The target is a bacterial BolA family transcriptional regulator.

Target sequence: MTEHKTQLSRASRIETQLRELFSPVHFVLTDQSSQHAGHAGARPGGETHYHLSMHAAAFQGLSRVARQRLVYDALREEFDTGLHALTLDLKEAAGA

Starting nanobody, numbered sequentially along the chain: QVQLQESGGGLVQAGGSLRLSCAASEHISRIRTVGWFRQAPGKEREFVAAIFVRIGTTYYADSVKGRFTISRDNAKRTQYLQMSSLKPEDTAVYYCAAQKRYQPPMTVSQVAYWGQGTQVTVSS

A model of the two together, with the target as the first chain:
């Protein structure tokens, strides 16, 4: 395979982008790709299935659907390049 | 090169109204929040209002809440600030702003694109 200087995995790109966009007070991204190896949508090398738990102030006052839309819109390029499934647990920041 | 251009500023009597407009010269990739700041003489630039581009949620500084309304026409890439019940303390240069974050209120350091500013003067 031709080697290049990019070092970022999909998980790293997602975390970097979402932390910049939302400044979350809680962020956990779990790669679930190994649980889907050999199934439709799986790829060699994984990086296809994730679960995200994220708490951010921007979610205050937003419906669950609106919160999801912000995240899905932010990650459109990842879906275009192989992210197959992303499940979400999105909450506002607790207390202030 | 992306440019933001304000219009609609001017001189108005206290209690009056003005509508500011701000248009982008071209589509700006990944803009998430647009809004307005203002700067009065001798003061720091301060947040006025913002709107999330994708879902239309609005945010206001306390000093303008109930008097100013922000809106956006995404097809025209234009945001508007309707200012009503204007007071002399609203006198400032008003700057259009766009950022790539969902962080209310907007902060000066997070703004990616600024307009050149338009003067609003409210006479007593």
């Amino acid at each position: 395979m031709t080697e290049h200087k990019t070092q970022l995995s999909r998980a790293s790109r997602i975390e970097t982008q979402l932390r910049e966009l939302f400044s979350p007070v809680h962020f956990v991204l779990t790669d679930q790709s190994s649980q889907h190896a050999g199934h439709a949508g799986a790829r060699p090398g994984g990086e296809t299935h994730y679960h995200l738990s994220m708490h951010a102030a921007a979610f205050q006052g937003l419906s669950r659907v609106a919160r999801q839309r912000l995240v899905y819109d932010a990650l459109r390029e990842e879906f275009d390049t192989g992210l197959h499934a992303l499940t979400l647990d999105l909450k506002e920041a607790a207390g202030a | 090169q992306v440019q933001l251009q304000e219009s609609g500023g001017g001189l108005v009597q206290a209690g009056g109204s003005l509508r500011l407009s701000c248009a982008a010269s071209e589509h700006i990739s990944r803009i998430r929040t647009v809004g307005w700041f203002r700067q009065a003489p001798g003061k720091e630039r301060e947040f006025v209002a913002a709107i999330f581009v994708r879902i239309g949620t609005t945010y206001y500084a306390d000093s303008v809440k109930g008097r100013f309304t922000i809106s956006r026409d995404n097809a025209k890439r234009t945001q508007y600030l309707q200012m009503s019940s204007l007071k002399p303390e609203d006198t400032a240069v008003y700057y259009c702003a766009a950022q790539k974050r969902y962080q209310p209120p907007m902060t000066v350091s997070q703004v990616a694109y600024w307009g050149q500013g338009t003067q609003v003067t409210v006479s007593s």

All structures and binding effects here, however plausible, are computed rather than measured.

## Mutant 1: Ile55Arg + Tyr102Leu

In the binder's CDR2, Ile55 rests against target Leu62 and Leu70. In CDR3, Tyr102 contacts target Phe22 and Leu70 and forms a backbone-to-backbone hydrogen bond with target Leu21. The pair of edits is predicted to be severely damaging, and the starting design stays. The mutant cannot be placed reliably on the target. A charge among leucines and the loss of an aromatic ring could each contribute.

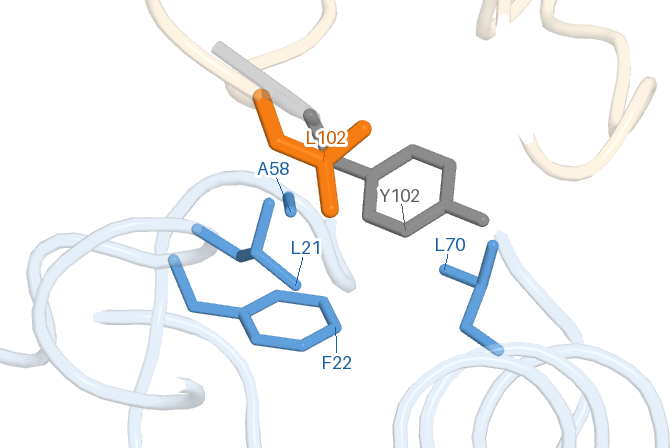
Tyr102Leu near target Leu21, Phe22 and Leu70, with the old side chain in gray, the new one in orange and target residues in blue. Each close-up shows one of several predicted models, with close polar atoms joined by dashes; the description keeps to bonds found in a majority of the models.

## Mutant 2: Pro104Met

The binder's Pro104, in CDR3, sits against target Ala58. Methionine here underperforms in silico and is dropped. Its binding position is uncertain, but a long, flexible side chain may be a poor substitute for a compact ring that also restrains the loop.

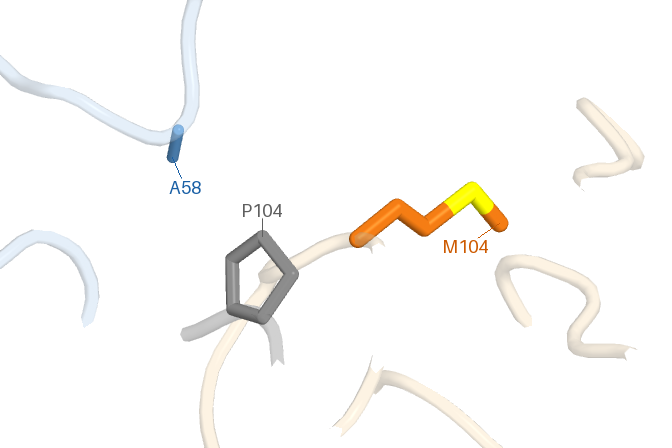
Pro104Met beside target Ala58.

## Mutant 3: Tyr102Trp + Pro104Tyr

Both edits enlarge CDR3 residues: Tyr102, against target Phe22 and Leu70, and Pro104, against target Ala58. The mutant is predicted to bind far worse and is set aside. No dependable complex emerges. Crowding is a possible cause, though neither edit can be singled out.

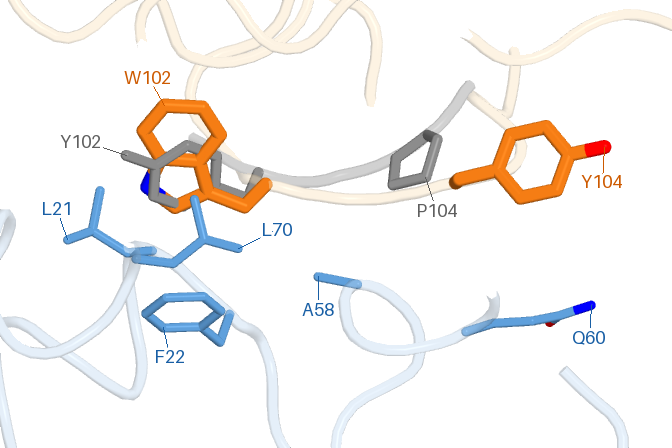
Tyr102Trp + Pro104Tyr with target Leu21, Phe22, Ala58, Gln60 and Leu70.

## Mutant 4: Tyr102Asn

A small polar amide replaces the binder ring that lies against target Phe22 and Leu70. The edit is computed to be highly unfavorable, so Tyr102 stays. The model settles on no clear arrangement. Asparagine could in principle keep the backbone hydrogen bond to target Leu21, which suggests that the missing nonpolar surface is the problem.

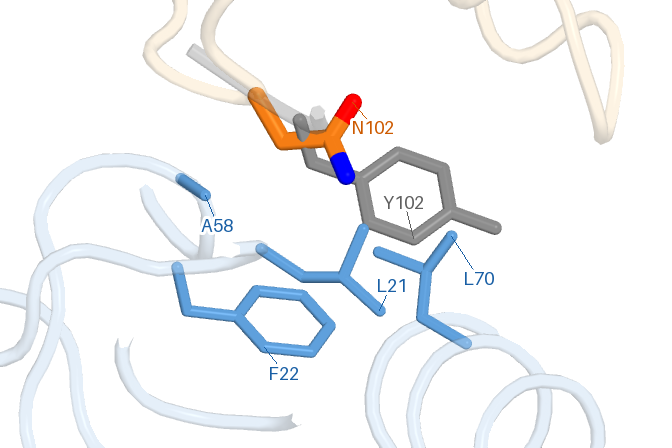
Tyr102Asn near target Leu21, Phe22 and Leu70.

## Mutant 5: Pro104Leu

The binder proline touching target Ala58 becomes a branched hydrophobic residue. This is predicted to be deleterious and is not kept. The pose is again uncertain. Since methionine also loses ground, proline's shape or backbone restraint probably matters more than hydrophobicity alone.

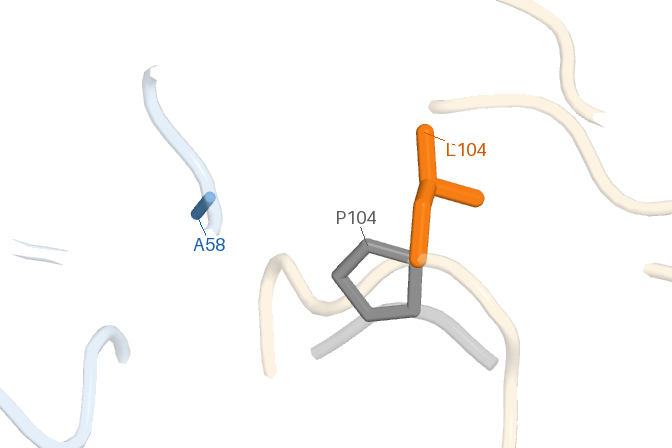
Pro104Leu beside target Ala58.

## Mutant 6: Tyr102Leu

This edit now appears alone, removing the binder's aromatic contact with target Phe22 and Leu70. The mutant is predicted to bind worse than the starting design and is discarded. It has no trustworthy pose. The setback is milder than with asparagine, as if leucine supplies part of the needed nonpolar surface. It is also milder than in mutant 1, implying that Ile55Arg adds a cost there.

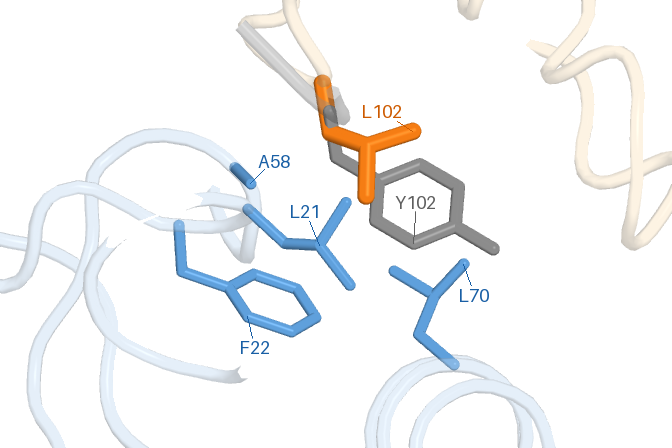
Tyr102Leu near target Leu21, Phe22 and Leu70.

## Mutant 7: Phe52Leu

The binder's Phe52, in CDR2, leans on target Leu70. With leucine in its place, the design underperforms badly in silico, and phenylalanine is retained. The new contacts cannot be read with confidence. Leucine may lack the reach and flat face that a ring offers here.

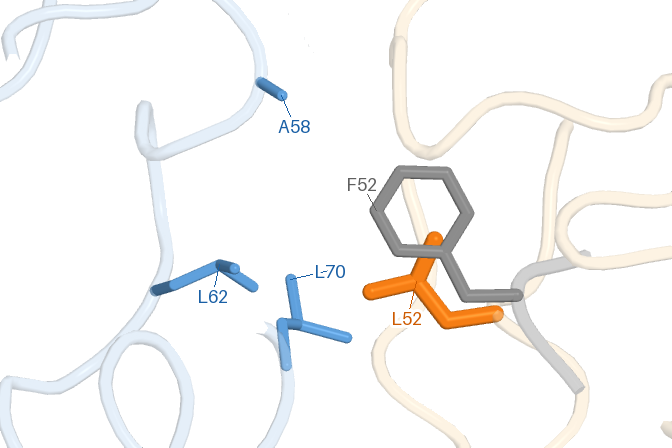
Phe52Leu with target Ala58, Leu62 and Leu70.

## Mutant 8: Lys100Gly

Lys100, in the binder's CDR3, only grazes target Leu21. Removing its side chain is predicted to be neutral, and the starting design remains the best design so far. Glycine makes similarly faint contact, so the lysine seems to add little.

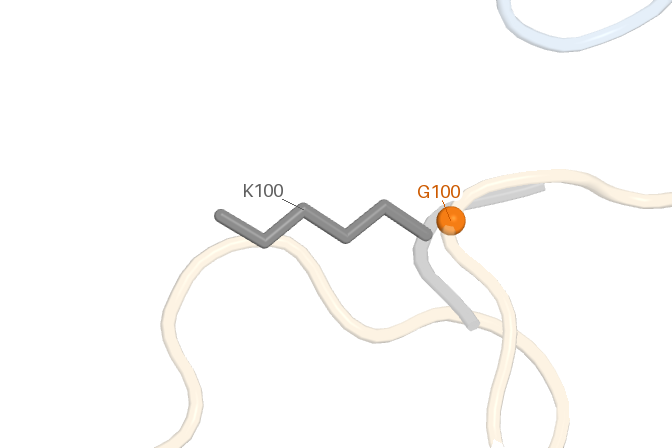
Lys100Gly, with no target residue close enough to be drawn.

## Mutant 9: Arg32Gln + Arg54Leu

Arg32, in the binder's CDR1, touches target Leu21. Arg54, in CDR2, lies against target Asp73 and forms a salt bridge with it, but is also near the like charge of target Arg76. The mutant outperforms the starting design in silico by a wide margin and becomes the best design so far.

Gln32 keeps the Leu21 contact. Leu54 gives up the salt bridge and nestles against target Arg69, Leu70 and Asp73. Broader contact with this helix and relief from charge repulsion may outweigh the lost ion pair, although Gln32 could share the credit.

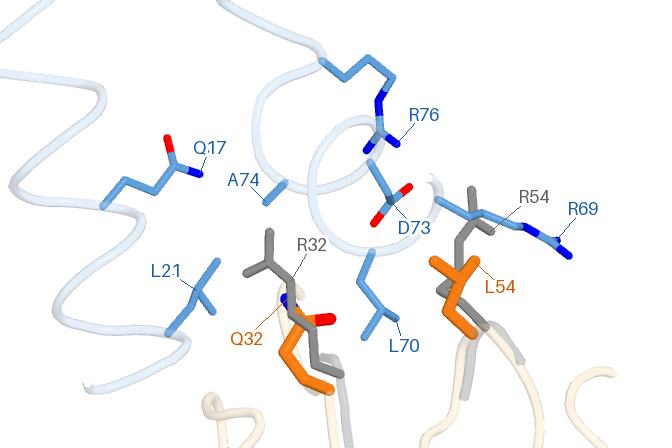
Arg32Gln + Arg54Leu with target Leu21, Arg69, Leu70, Asp73 and Arg76.

## Mutant 10: Arg101Lys + Tyr102Asn

In the best design so far, CDR3's Arg101 hydrogen bonds to target Ser23 and the backbone of target Glu20, while Tyr102 holds its place by target Leu21, Phe22 and Leu70. The combination is predicted to be strongly deleterious and is rejected. No reliable pose is found. Tyr102Asn alone has a large predicted cost in mutant 4, so little can be inferred about lysine.

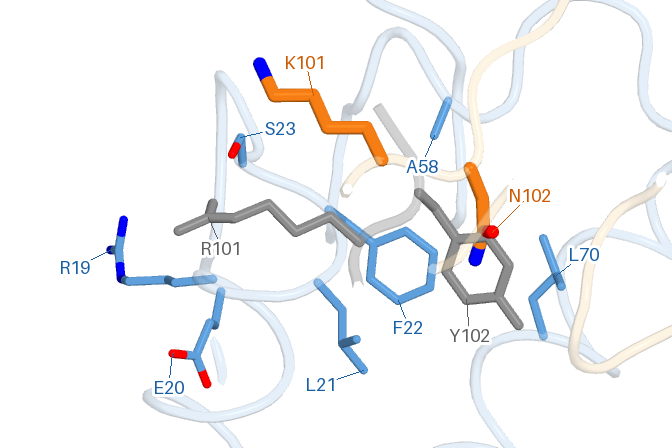
Arg101Lys + Tyr102Asn with target Glu20, Leu21, Phe22, Ser23 and Leu70.

## Mutant 11: Phe52Ile + Ile55Leu

The binder's Phe52 now contacts target Ala58 and Leu70, and its Ile55 contacts target Leu62, Arg69 and Leu70. These replacements are computed to be very unfavorable, and neither is kept. Ile52 touches target Leu62 instead of the ring's partners, while Leu55 keeps the old contacts and adds target Ala66. Losing the ring is a likely cause, echoing Phe52Leu, but Leu55 may contribute.

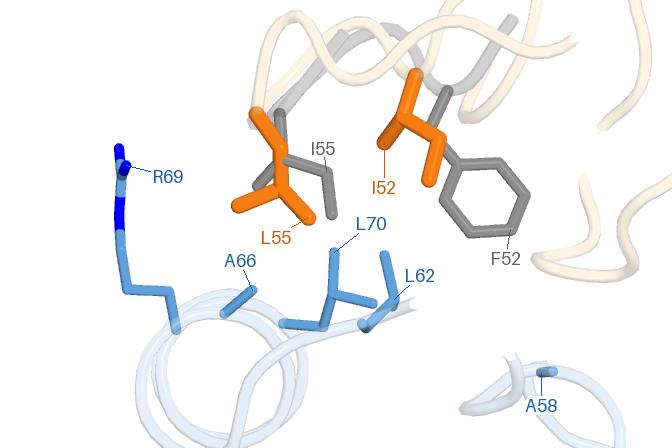
Phe52Ile + Ile55Leu with target Ala58, Leu62, Ala66, Arg69 and Leu70.

## Mutant 12: Phe52Tyr + Tyr59Phe

In CDR2, a hydroxyl is added to Phe52, which meets target Ala58 and Leu70, and removed from Tyr59, which brushes target Ala58, Gln60 and Leu62. The exchange is predicted to be beneficial, and both edits are carried forward.

Tyr52 keeps the Leu70 contact and hydrogen bonds to the Ala58 backbone, while Phe59 only skims Gln60. Binder Arg101 also gains contact with target Leu21, and binder Pro104 with target Ala57. A ring anchored by a hydrogen bond is an appealing explanation, though the edits are not tested separately.

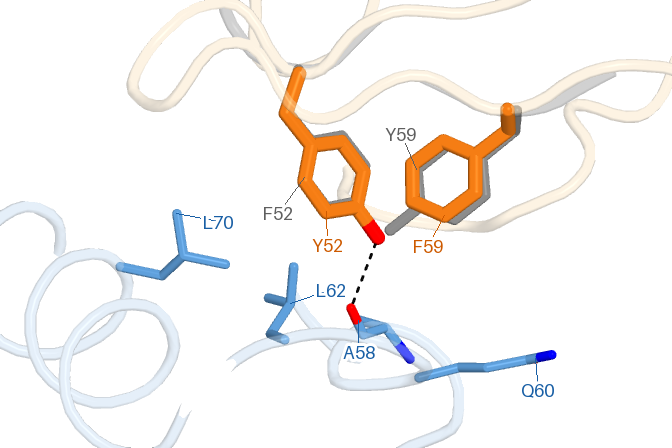
Phe52Tyr + Tyr59Phe with target Ala58, Gln60, Leu62 and Leu70.

## Mutant 13: Thr57Val + Phe59Asn

The binder's Thr57, in CDR2, rests on target Leu62, and Phe59 lightly touches target Gln60. The mutant is predicted to bind worse than the best design so far and is dropped. Val57 still meets Leu62, and Asn59 has no lasting contact. Such small differences do not explain the result.

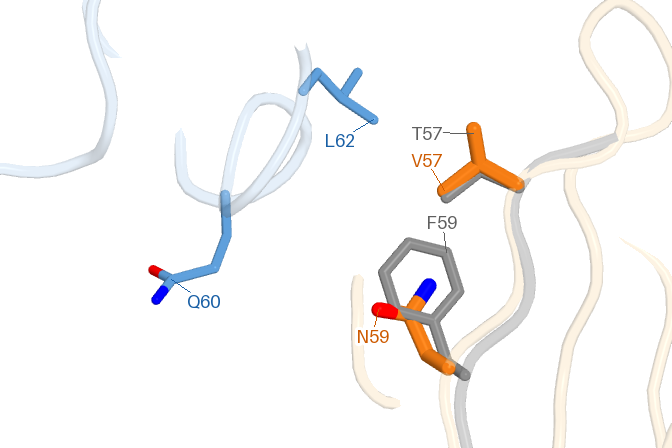
Thr57Val + Phe59Asn with target Gln60 and Leu62.

## Mutant 14: Ile55Leu + Thr57Gly

Binder Ile55 and Thr57 both cover target Leu62, with Ile55 also reaching target Arg69 and Leu70. Changing them together is predicted to be highly damaging, so both stay as they were.

Leu55 trades Leu62 for target Ala66, and Gly57 scarcely reaches Leu62. Binder Tyr52 picks up Leu62 and binder Arg101 gains contact with target Glu20, apparently without compensating. Poorer coverage of Leu62 or a looser glycine-containing loop could be responsible.

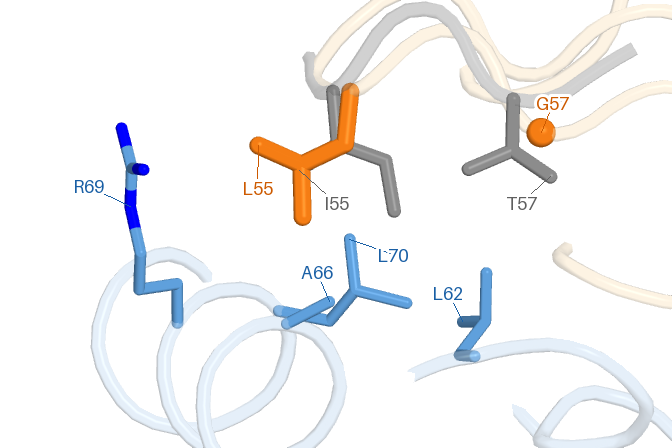
Ile55Leu + Thr57Gly with target Leu62, Ala66, Arg69 and Leu70.

## Mutant 15: Tyr102Gly

This edit strips away the binder side chain lying against target Phe22 and Leu70. The design underperforms sharply in silico, and tyrosine is kept. The complex is left poorly defined. Glycine offers no side-chain surface, and its flexibility may also unsettle the backbone bond to target Leu21.

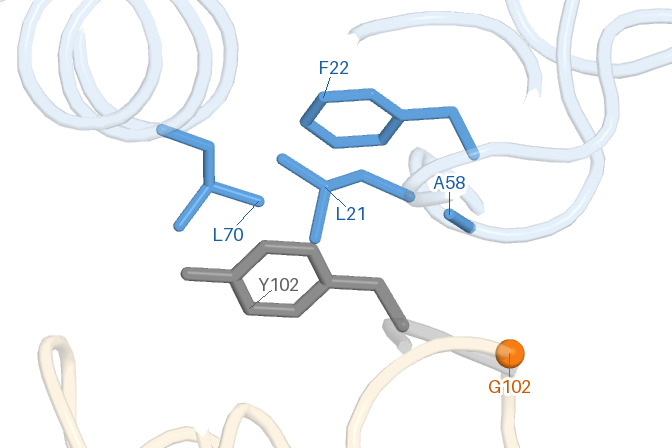
Tyr102Gly laid onto the earlier design's pose, with target Leu21, Phe22 and Leu70.

## Mutant 16: Pro105Arg

Pro105, in the binder's CDR3, makes no persistent contact with the target. Arginine here is predicted to be advantageous, giving a new best design so far. Arg105 has no stable contact either, but binder Arg101 gains a hydrogen bond to the backbone of target Arg19 and lies against target Glu20. The effect may be indirect, with the loop settling differently once this proline is gone.

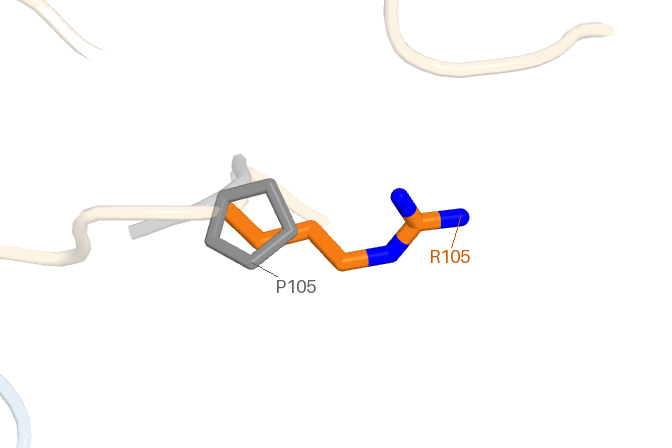
Pro105Arg, with no target residue close enough to be drawn.

## Mutant 17: Gln103Asp + Val108Glu

Acidic residues replace Gln103 and Val108, CDR3 positions with no consistent target contact. The pair is predicted to be tolerated, with no clear gain, and is not adopted. Neither new side chain engages the target, which probably explains the indifference. Binder Leu54 loses its contact with target Arg69 at no evident cost.

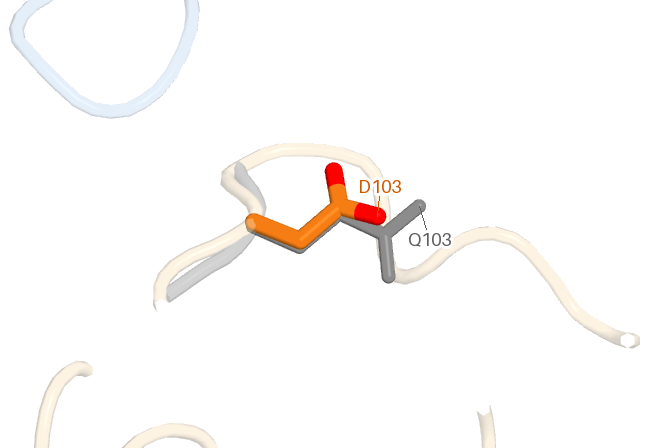
Gln103Asp, with no target residue close enough to be drawn.

## Mutant 18: Tyr52Leu + Leu54Glu

The binder's Tyr52 contacts target Leu70 and hydrogen bonds to the backbone of target Ala58, while Leu54 lies along target Arg69, Leu70 and Asp73. The mutant is predicted to bind much worse and is rejected. Its placement is unreliable. Leucine at 52 is already costly in mutant 7, and Glu54 might add repulsion from Asp73.

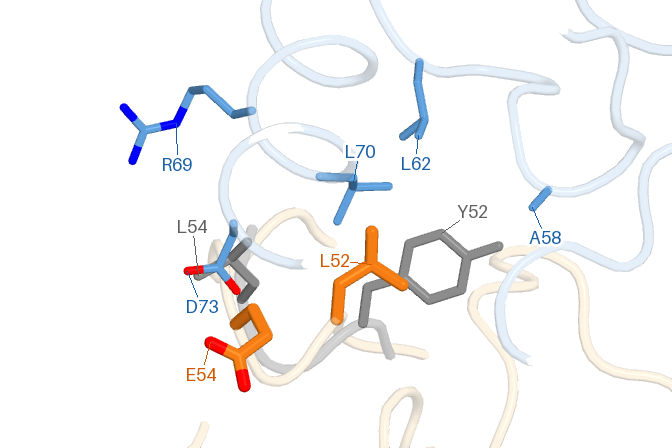
Tyr52Leu + Leu54Glu with target Ala58, Leu62, Arg69, Leu70 and Asp73.

## The final design

The overall best is mutant 16, carrying Arg32Gln + Phe52Tyr + Arg54Leu + Tyr59Phe + Pro105Arg. It is predicted to bind far better than the starting nanobody, with a confidently modelled interface.

Final sequence: QVQLQESGGGLVQAGGSLRLSCAASEHISRIQTVGWFRQAPGKEREFVAAIYVLIGTTFYADSVKGRFTISRDNAKRTQYLQMSSLKPEDTAVYYCAAQKRYQPRMTVSQVAYWGQGTQVTVSS

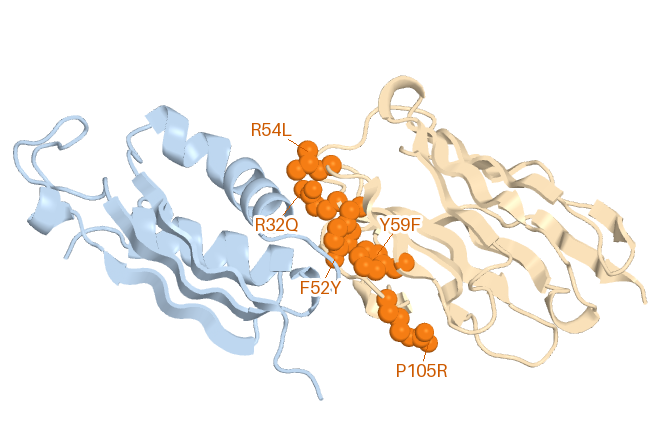
The final complex, with the target in pale blue, the binder in pale orange and side chains that differ from the start as orange spheres.

## What this target wants

The predictions favor nonpolar coverage of target Leu70 and nearby Phe22 and Leu62, bordered by hydrogen bonds to the target backbone. Binder positions 52 and 102 do best with tyrosine: Tyr52 meets Leu70 and bonds to Ala58, while Tyr102 meets Phe22 and Leu70 and pairs its backbone with Leu21. Leucine is the preferred residue at binder position 54, along the target helix bearing Arg69, Leu70 and Asp73, although it arrives together with Gln32, which touches target Leu21.

Binder Ile55 and Thr57 cover target Leu62, compact Pro104 fits against target Ala57 and Ala58, and Arg101 supplies hydrogen bonds to target Ser23 and the backbone of Arg19 and Glu20. Away from direct contact, Arg105 is favored over proline, and positions 100, 103 and 108 accept the changes tried.

The predictions argue against aliphatic replacements at 52, smaller side chains at 102 and larger ones at 104. On evidence from paired edits only, they also discourage charge at 54 or 55 and thinner coverage of target Leu62.